# Side-chain swaps in an antibody Fv against a Heliorestis LysR-family regulator

The target is a LysR-family transcriptional regulator from Heliorestis, possibly a single domain of it.

Target sequence: MNFNQLKVFCLVAEVKSFSKAAKLAHLTQPAISSQIQSLESTLGATLFTRTSTGVYLTDAGQVAHHYIKKMLLIQEELNDQLRLHDQYLP

Starting Fv, with heavy (HC) and light (LC) chains each numbered sequentially: VH: QVQLKQSGPGLVAPSQSLSITCTVSGFSMEYYLFSWVRQPPGKGLEWLGVIWGDDDTEYNSALKSRLTISKDNSKSQVFLKMNSLQSEDTARYYCASRSLLVYGKNYWGQGTSVTVSA VL: DVLMTQSPLSLPVSLGDQASISCRSSQSLVIGNGYTRLEWYLQKPGQSPKLLIYKVSNRLSGVPNRFSGSGSGTDFTLKISRVEAEDLGVYYCFQSEYPISTFGGGTKLEIK

Folding the sequences together gives this model.
């Protein structure tokens, strides 16, 4: 499990489309699908379902989304704190 | 800190074009979408359109023929162009952004006052 | 485009009252088994709109718990359990579930 997989998961959940998420992430659609499958394997759950109107979170996907969003927030905070530290010059 | 800074207020003659620049600082544009919203004096908010990270756009159906939204990631800028302005286009124009990854990261510019006068 | 209809257009209240604002969409905002991109904004005079509630019911950090959002399908509600002076202004609902996003017409919360 890595942060790229977590970002891809959140993108798919947001745009409800593997193809749109692929464009936003600058990846192919097979690459997006592979990253989601790898994440699902790691978590032991199917996270998305396909419908006629798009791709949607399963119940397990909603639980995963809640926690993965928190993990991405913490990563952003880490990066912000390190950027401010590096920008401070005497 | 994150900031959306818009170009200054404008006076536009009827039938001419409006151009507004929204300059982004404090975050990478990659996983954000950007929207334009206007508000005529004393009236409500009207969504104009959106640009996604891959430059895909959608526009308000009634205004689509007159609107162009674009961006330049290297300059951290988002642009609104609107053609054939009439007095009804007098409004305060806002740019706004939203993170595609994390809810609650929602930012608005200060707005640009645009007056269309005869 | 999805029409978002707010009611009432003006809501006069006394401080400490409960306020309830309705937002109705012309098409269902529930698509599949997932979250709904329905938001509530407050705009005070001379200010940019500020996000209060996202995904129907989630308060943005720093928004008091006297604000609550609810609803599903076509009907959505924002409630303020005890109105304070800082809550006065114009409230907008906003949907971004469809490719073309739309605001509601606004509800002005004001003192009687």
């Amino acid at each position: 499990m890595n942060f790229n997989q977590l970002k891809v998961f959140c993108l798919v959940a947001e745009v409800k489309s593997f193809s749109k998420a692929a464009k936003l992430a600058h990846l192919t659609q097979p690459a997006i699908s592979s990253q989601i499958q790898s994440l699902e394997s790691t978590l032991g759950a199917t996270l998305f379902t396909r419908t006629s109107t798009g791709v949607y979170l399963t119940d397990a996907g909603q639980v995963a989304h809640h926690y993965i969003k928190k993990m991405l927030l913490i990563q952003e905070e880490l990066n912000d704190q390190l950027r401010l530290h590096d920008q401070y010059l005497p | 800190q994150v900031q959306l800074k818009q170009s200054g207020p404008g006076l536009v003659a009827p039938s001419q074009s409006l151009s507004i620049t929204c300059t982004v600082s404090g975050f990478s544009m990659e996983y954000y979408l950007f929207s334009w919203v206007r508000q005529p004096p004393g009236k409500g908010l009207e969504w104009l359109g959106v640009i996604w990270g891959d430059d895909d756009t959608e526009y308000n159906s009634a205004l689509k023929s007159r609107l162009t939204i674009s961006k330049d990631n290297s300059k951290s800028q988002v642009f609104l162009k609107m053609n054939s302005l009439q007095s009804e286009d007098t409004a305060r124009y806002y740019c706004a952004s939203r993170s595609l990854l994390v809810y609650g990261k929602n930012y608005w510019g200060q707005g640009t006052s645009v007056t269309v006068s005869a | 485009d999805v029409l978002m209809t707010q009611s009432p257009l003006s809501l006069p209240v006394s401080l400490g009252d409960q306020a309830s604002i309705s937002c109705r969409s012309s098409q269902s905002l529930v698509i599949g088994n997932g979250y709904t991109r329905l938001e509530w904004y407050l705009q005070k005079p001379g200010q940019s709109p500020k996000l209060l509630i996202y995904k129907v019911s989630n308060r943005l950090s720093g928004v008091p718990n006297r604000f609550s959002g609810s609803g599903s399908g076509t009907d959505f509600t924002l409630k303020i359990s005890r109105v304070e002076a800082e809550d006065l202004g114009v409230y907008y609902c906003f949907q971004s579930e469809y490719p073309i996003s739309t605001f509601g017409g606004g509800t002005k919360l004001e003192i009687k």

All structures and binding effects described here are computed predictions, and none should be taken as an experimental result.

## The light-chain loops

The predicted outcome of LC Y35R is a large loss of binding. LC Tyr35 only grazes target Leu57 and His65, and with arginine the complex has no reliable pose. An added positive charge may be unwelcome in a loop where LC Arg37 already lies near target Lys16. The starting design remains the parent for the next swap.

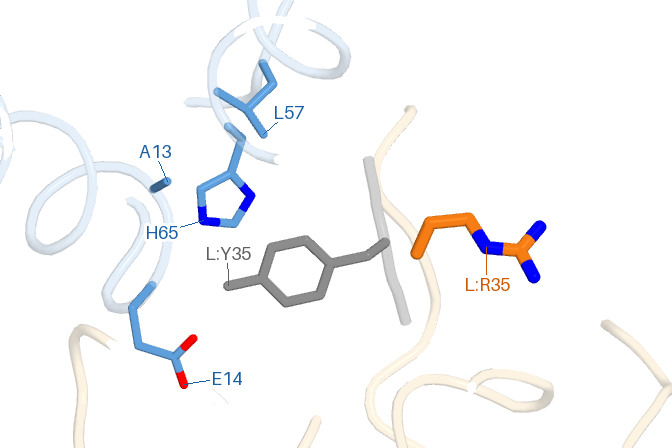
LC Y35R with target Ala13, Glu14, Leu57 and His65, showing the old side chain in gray, the new one in orange and target residues in blue. Each close-up shows one of several predicted models, with close polar atoms joined by dashes; the text counts only contacts that most of the models share.

It would seem that LC E97Y leaves predicted affinity far lower. LC Glu97, in CDR-L3, forms a salt bridge with target Lys16, whereas the tyrosine candidate cannot be placed with confidence. Lost charge, added bulk or both could be responsible.

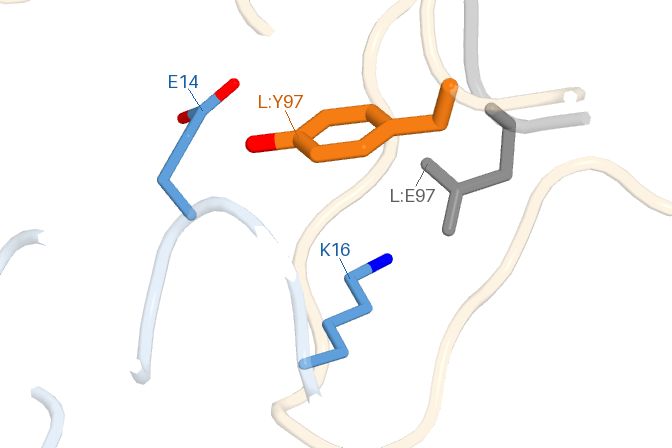
LC E97Y overlaid on the parent's pose, with target Glu14 and Lys16.

## Heavy-chain loops H2 and H3

HC G53Y is flagged for a large predicted drop in affinity. HC Gly53 lightly brushes target Leu24, and tyrosine leaves the binding pose uncertain. The CDR-H2 turn may need glycine's backbone freedom, or may have no room for a ring.

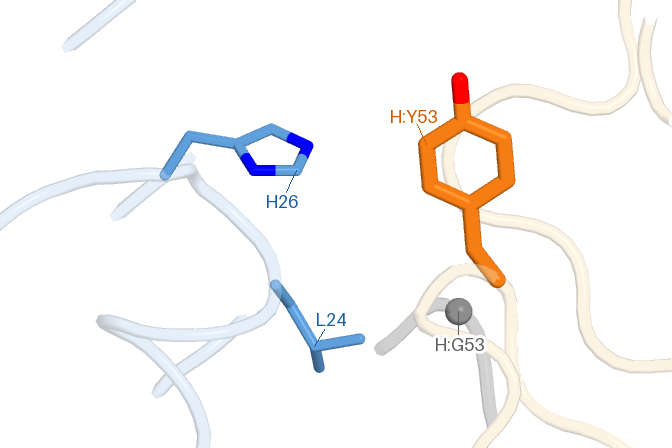
HC G53Y with target Leu24 and His26.

The computed outcome of HC R98T is no real change in binding. The salt bridge from HC Arg98 to target Glu14 disappears, and threonine makes no lasting contact. The parent also meets Glu14 through HC Tyr103 and LC Arg37, which may make this bridge dispensable. The swap is not retained.

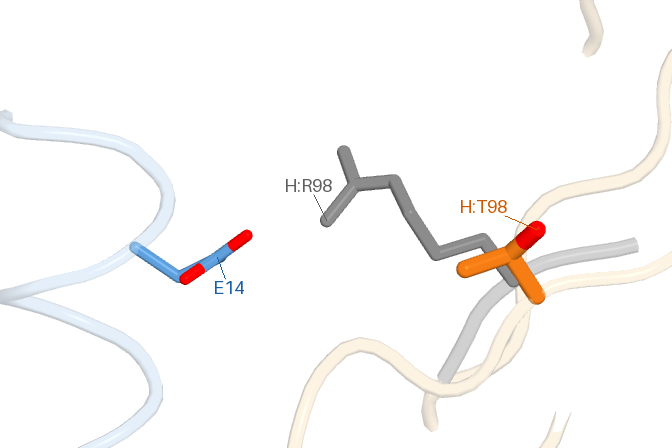
HC R98T with target Glu14.

## CDR-L1 and the target surface around Tyr56

LC I31L appears to leave predicted affinity where it was. LC Ile31 has no persistent contact, while the leucine candidate makes backbone hydrogen bonds to target Thr53 and Tyr56. These bring no evident benefit, perhaps because they only replace bonds to water, and isoleucine stays.

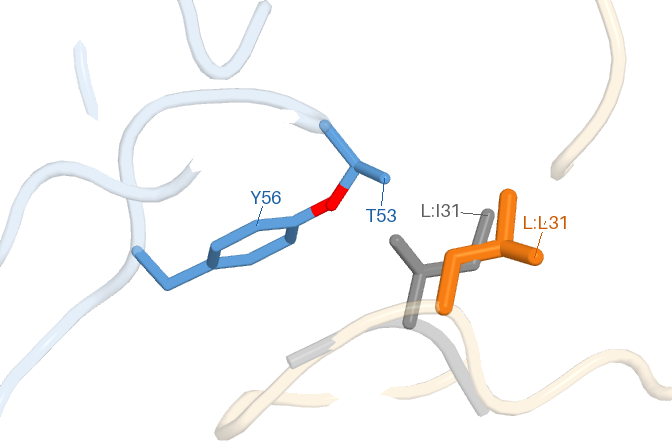
LC I31L with target Thr53 and Tyr56.

LC N33G is flagged for a predicted gain in affinity. LC Asn33 skims target Tyr56, Leu57 and Gln62, and glycine keeps only the light touch on Tyr56. Elsewhere, HC Val102 now packs against target Lys69. Removing a polar side chain that contributes little may let the loop, and with it the Fv, settle more comfortably. This candidate becomes the parent.

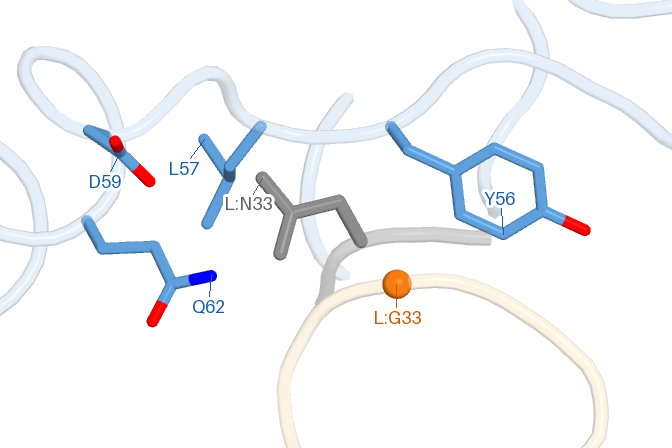
LC N33G with target Tyr56, Leu57, Asp59 and Gln62.

The modelled outcome of LC G33M is a loss of binding. Methionine trades the faint Tyr56 contact for packing against target Thr49. HC Lys105 gains a salt bridge to target Asp80, but HC Val102 leaves Lys69. Since both asparagine and methionine fare worse than glycine, the position probably benefits from small size or flexibility. LC Gly33 is kept.

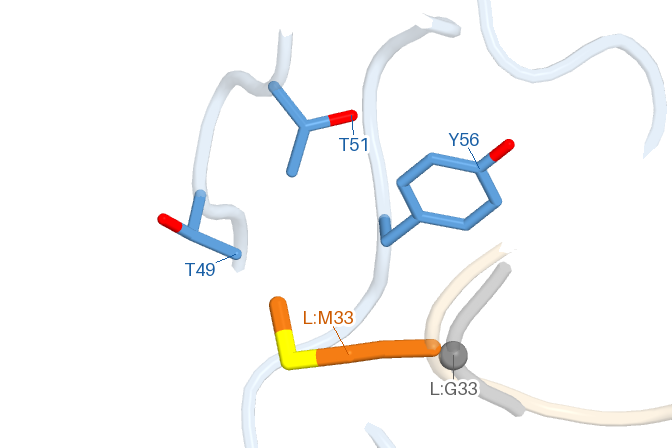
LC G33M with target Thr49, Thr51 and Tyr56.

## Contacts along the target's first helix

It would seem that LC R37H leaves computed affinity about the same. LC Arg37 packs on target Glu14, forms a salt bridge with it and hydrogen-bonds to its backbone, but sits near the like charge of Lys16. Histidine keeps hydrogen bonds to Glu14 and sheds that repulsion, while LC Lys55 takes up a salt bridge to Glu14.

LC Tyr35 also moves its hydrogen bond from Glu14 to a backbone-mediated one with Lys16, HC Leu100 reaches target Leu24, and HC Val102 loses Lys69. The exchanges seem to balance, and the parent is unchanged.

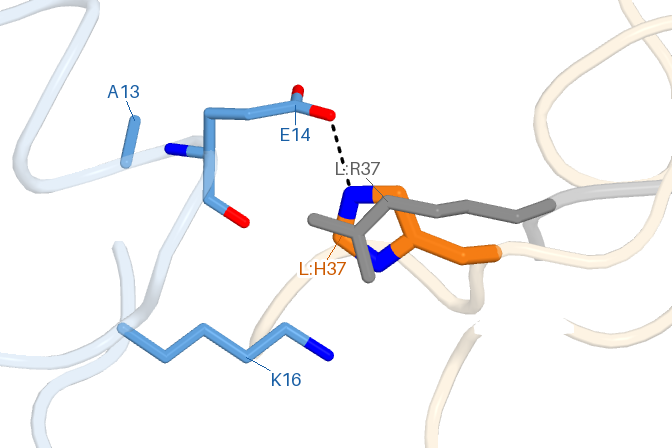
LC R37H with target Ala13, Glu14 and Lys16.

HC Y31W is flagged for a predicted loss of affinity. HC Tyr31, in CDR-H1, rests against target Leu11 and Ala25, whereas tryptophan gives no dependable pose. This nonpolar patch may accommodate tyrosine's ring but not the wider indole.

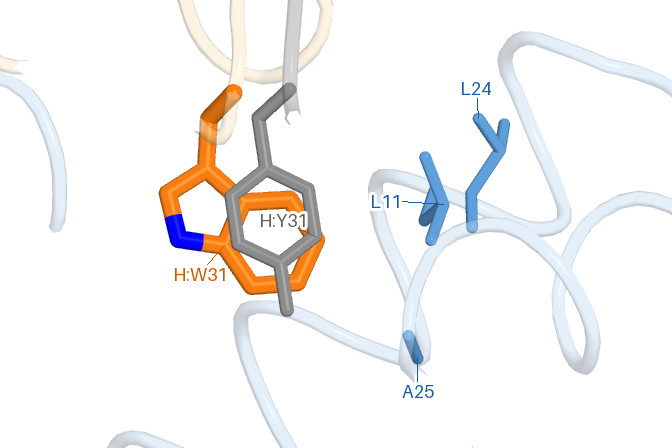
HC Y31W with target Leu11, Leu24 and Ala25.

The predicted outcome of LC E97Q is a large loss of binding. Glutamine is close to glutamate in size but cannot form the salt bridge to target Lys16, and no well-defined pose emerges. Together with LC E97Y, this points to the negative charge as the feature that matters.

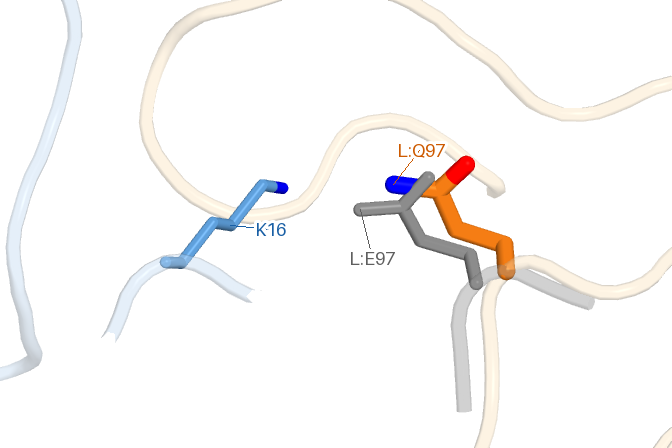
LC E97Q with target Lys16.

LC Y35V seems to leave modelled affinity unchanged. In the current parent, LC Tyr35 hydrogen-bonds to target Glu14, while valine merely brushes Lys16. Neither the ring nor its hydroxyl appears necessary, so the earlier arginine result more likely reflects what arginine adds than what it removes. The swap is not adopted.

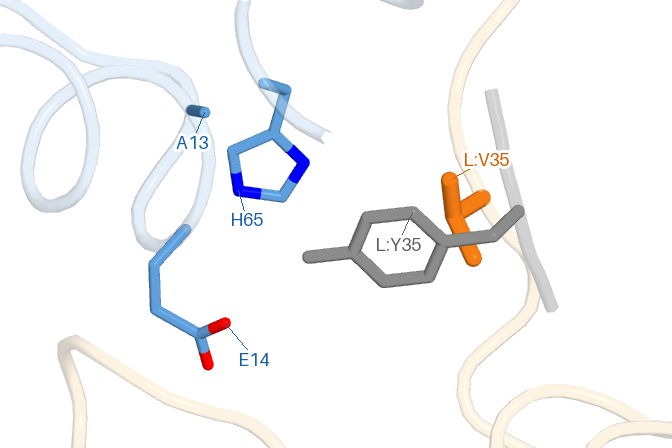
LC Y35V with target Ala13, Glu14 and His65.

## CDR-H3 and the target's last helix

HC Y103D/LC Y35L is flagged for a predicted affinity gain. HC Tyr103 has only glancing contact with target Glu14 and Lys69. Aspartate packs against Lys69 and forms a salt bridge with it, although it also lies near the like-charged Glu14. LC Leu35 gives up the hydrogen bond to Glu14 and just reaches Lys16. LC Lys55 gains a salt bridge to Glu14, and HC Val102 loses its packing on Lys69.

The new charge pairs are a plausible source of the gain, but neither swap is tested alone, so the credit cannot be divided. Both enter the new parent.

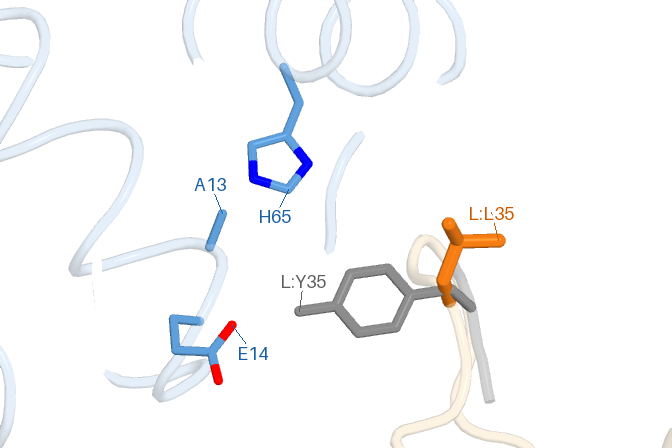
LC Y35L with target Ala13, Glu14 and His65.

The computed outcome of HC V102Y is a large loss of binding. HC Val102 nestles against target Leu72 and Leu73, and the tyrosine candidate has no trustworthy pose. A compact, branched side chain suits these helical leucines, and a long aromatic one probably does not fit.

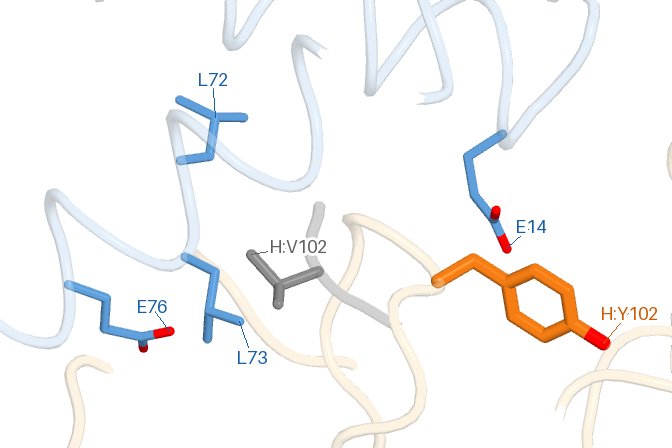
HC V102Y overlaid on the parent's pose, with target Glu14, Leu72, Leu73 and Glu76.

## The edges of the interface

It would seem that HC Y32E/D54Q leaves predicted affinity lower. HC Tyr32 grazes target Glu76, while HC Asp54 forms a salt bridge with target Lys20 and packs on Lys23 and Leu24. Neither replacement holds a contact. HC Asp56 switches from Lys20 to Lys23, HC Asp55 also pairs with Lys23, and HC Leu100 reaches Leu24. HC Tyr31 and Trp52 lose target Ala25 and Val15, respectively.

Leaving Lys20 without its acidic partners could explain the decline, as could placing an acid near Glu76. The paired swaps do not separate these possibilities, and both are dropped.

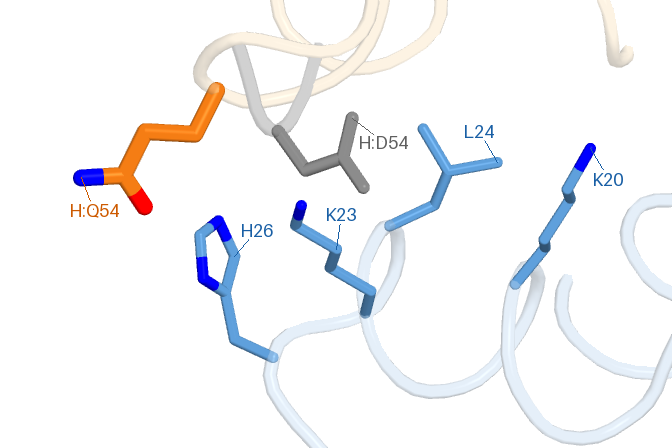
HC D54Q with target Lys20, Lys23, Leu24 and His26.

LC G32Y is flagged for a predicted fall in affinity. Tyrosine packs against target Tyr56, which glycine only skims, and HC Leu101 gains a backbone hydrogen bond to target Lys69. However, the salt bridge from HC Lys105 to target Glu76 is lost. As with LC G33M, bulk in this part of CDR-L1 may buy a local contact by shifting the rest of the interface.

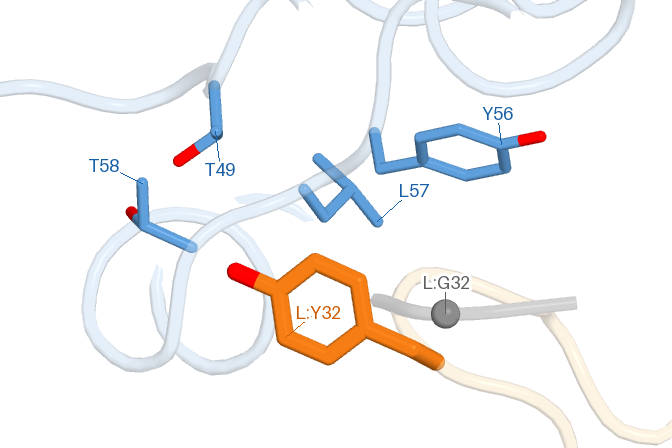
LC G32Y with target Thr49, Tyr56, Leu57 and Thr58.

## Heavy-chain packing and neighboring positions

The modelled outcome of HC Y31H/V102L is a large loss of binding. In the parent, HC Tyr31 covers target Leu11 and Ala25, and HC Val102 covers Leu72 and Leu73. The candidate has no reliable pose. Histidine is more polar than tyrosine and leucine is longer than valine, so either could disturb a close nonpolar fit. Both original residues stay.

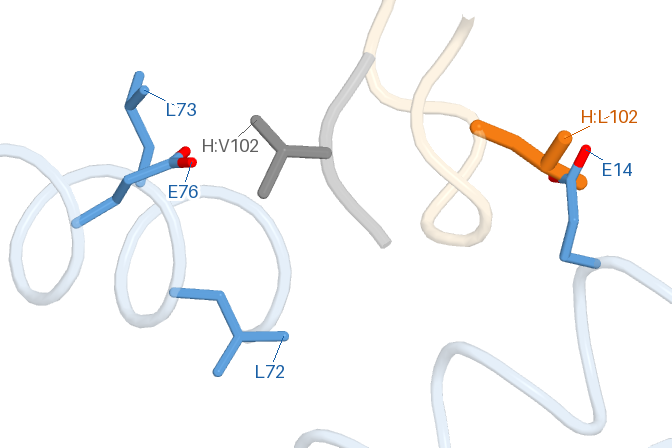
HC V102L overlaid on the parent's pose, with target Glu14, Leu72, Leu73 and Glu76.

HC Y32H appears to leave predicted affinity where it was, and is not carried forward. The marginal contact between HC Tyr32 and target Glu76 vanishes, with nothing in its place. Tyrosine thus seems dispensable here, although this does not show that the glutamate in HC Y32E/D54Q is harmless.

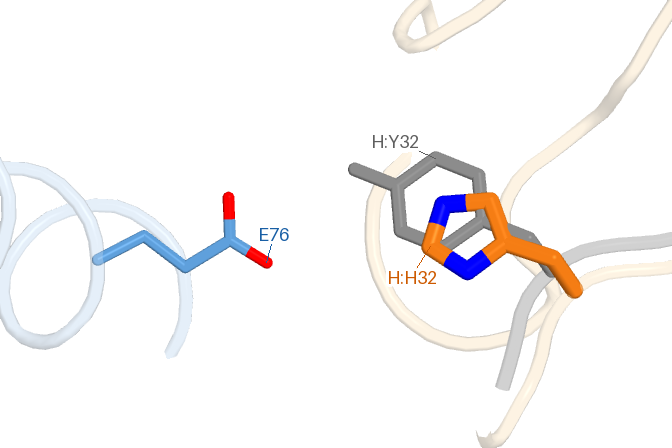
HC Y32H with target Glu76.

HC W52I is flagged for a predicted gain in affinity. HC Trp52 spans target Val15, Lys20 and Leu24, whereas isoleucine packs on Leu24 alone. HC Leu100 joins it there, HC Asp55 forms a salt bridge with target Lys23, and HC Leu101 gains a backbone hydrogen bond to Lys69. In exchange, HC Tyr31 loses Ala25, and HC Asp54 loses its Lys20 bridge and Lys23 packing. The smaller side chain may let the heavy-chain loops seat better, though the mixed contact changes do not settle the cause. The swap is kept.

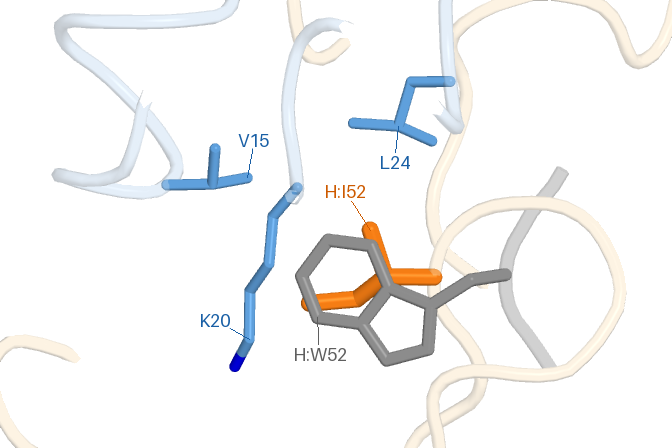
HC W52I with target Val15, Lys20 and Leu24.

## The resulting interface

The best design carries HC W52I/Y103D and LC N33G/Y35L. It is predicted to bind far better than the starting Fv, and its interface is modelled with moderate confidence.

Final sequence: VH: QVQLKQSGPGLVAPSQSLSITCTVSGFSMEYYLFSWVRQPPGKGLEWLGVIIGDDDTEYNSALKSRLTISKDNSKSQVFLKMNSLQSEDTARYYCASRSLLVDGKNYWGQGTSVTVSA VL: DVLMTQSPLSLPVSLGDQASISCRSSQSLVIGGGLTRLEWYLQKPGQSPKLLIYKVSNRLSGVPNRFSGSGSGTDFTLKISRVEAEDLGVYYCFQSEYPISTFGGGTKLEIK

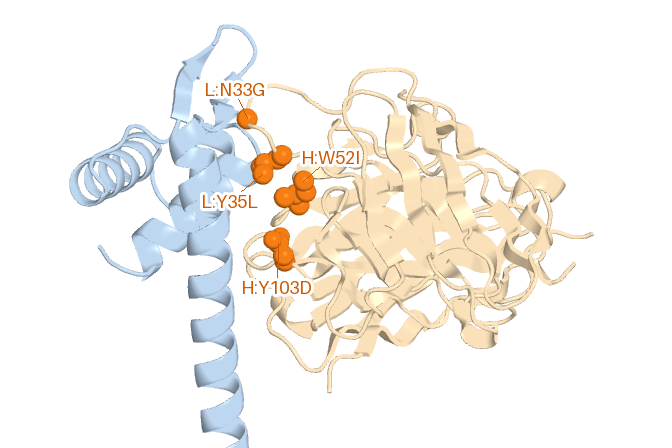
The whole final complex, with the target in pale blue, the binder in pale orange and the side chains that differ from the start as orange spheres.

The predictions favor a closely fitted nonpolar center. HC Tyr31, Leu100 and Leu101 cover target Leu11, HC Ile52 and Leu100 meet Leu24, and HC Leu101 and Val102 lie against Leu72, with the valine also reaching Leu73. Tyrosine is the preferred residue among those tried at HC 31, as are valine at HC 102 and isoleucine at HC 52. LC 35 accepts an aliphatic side chain, and in the final model its leucine packs on target Leu57 and His65.

Around this center, the models favor acids facing the target's lysines. The clearest requirement is LC Glu97 opposite Lys16. HC Asp56, Asp55 and Asp103 pair with Lys20, Lys23 and Lys69, respectively, and HC Lys105 pairs with Glu76, though none of these pairings is tested in isolation. Target Glu14 is more forgiving, since either HC Arg98 or LC Arg37 can be replaced with little predicted effect.

The swaps the predictions disfavor are those that neutralize LC Glu97, put arginine at LC 35, enlarge HC Tyr31 or Val102, or add bulk at the glycines of HC 53, LC 32 and LC 33. On this target, computed binding appears to reward matched charges and snug, modestly sized side chains more than additional contact at the rim.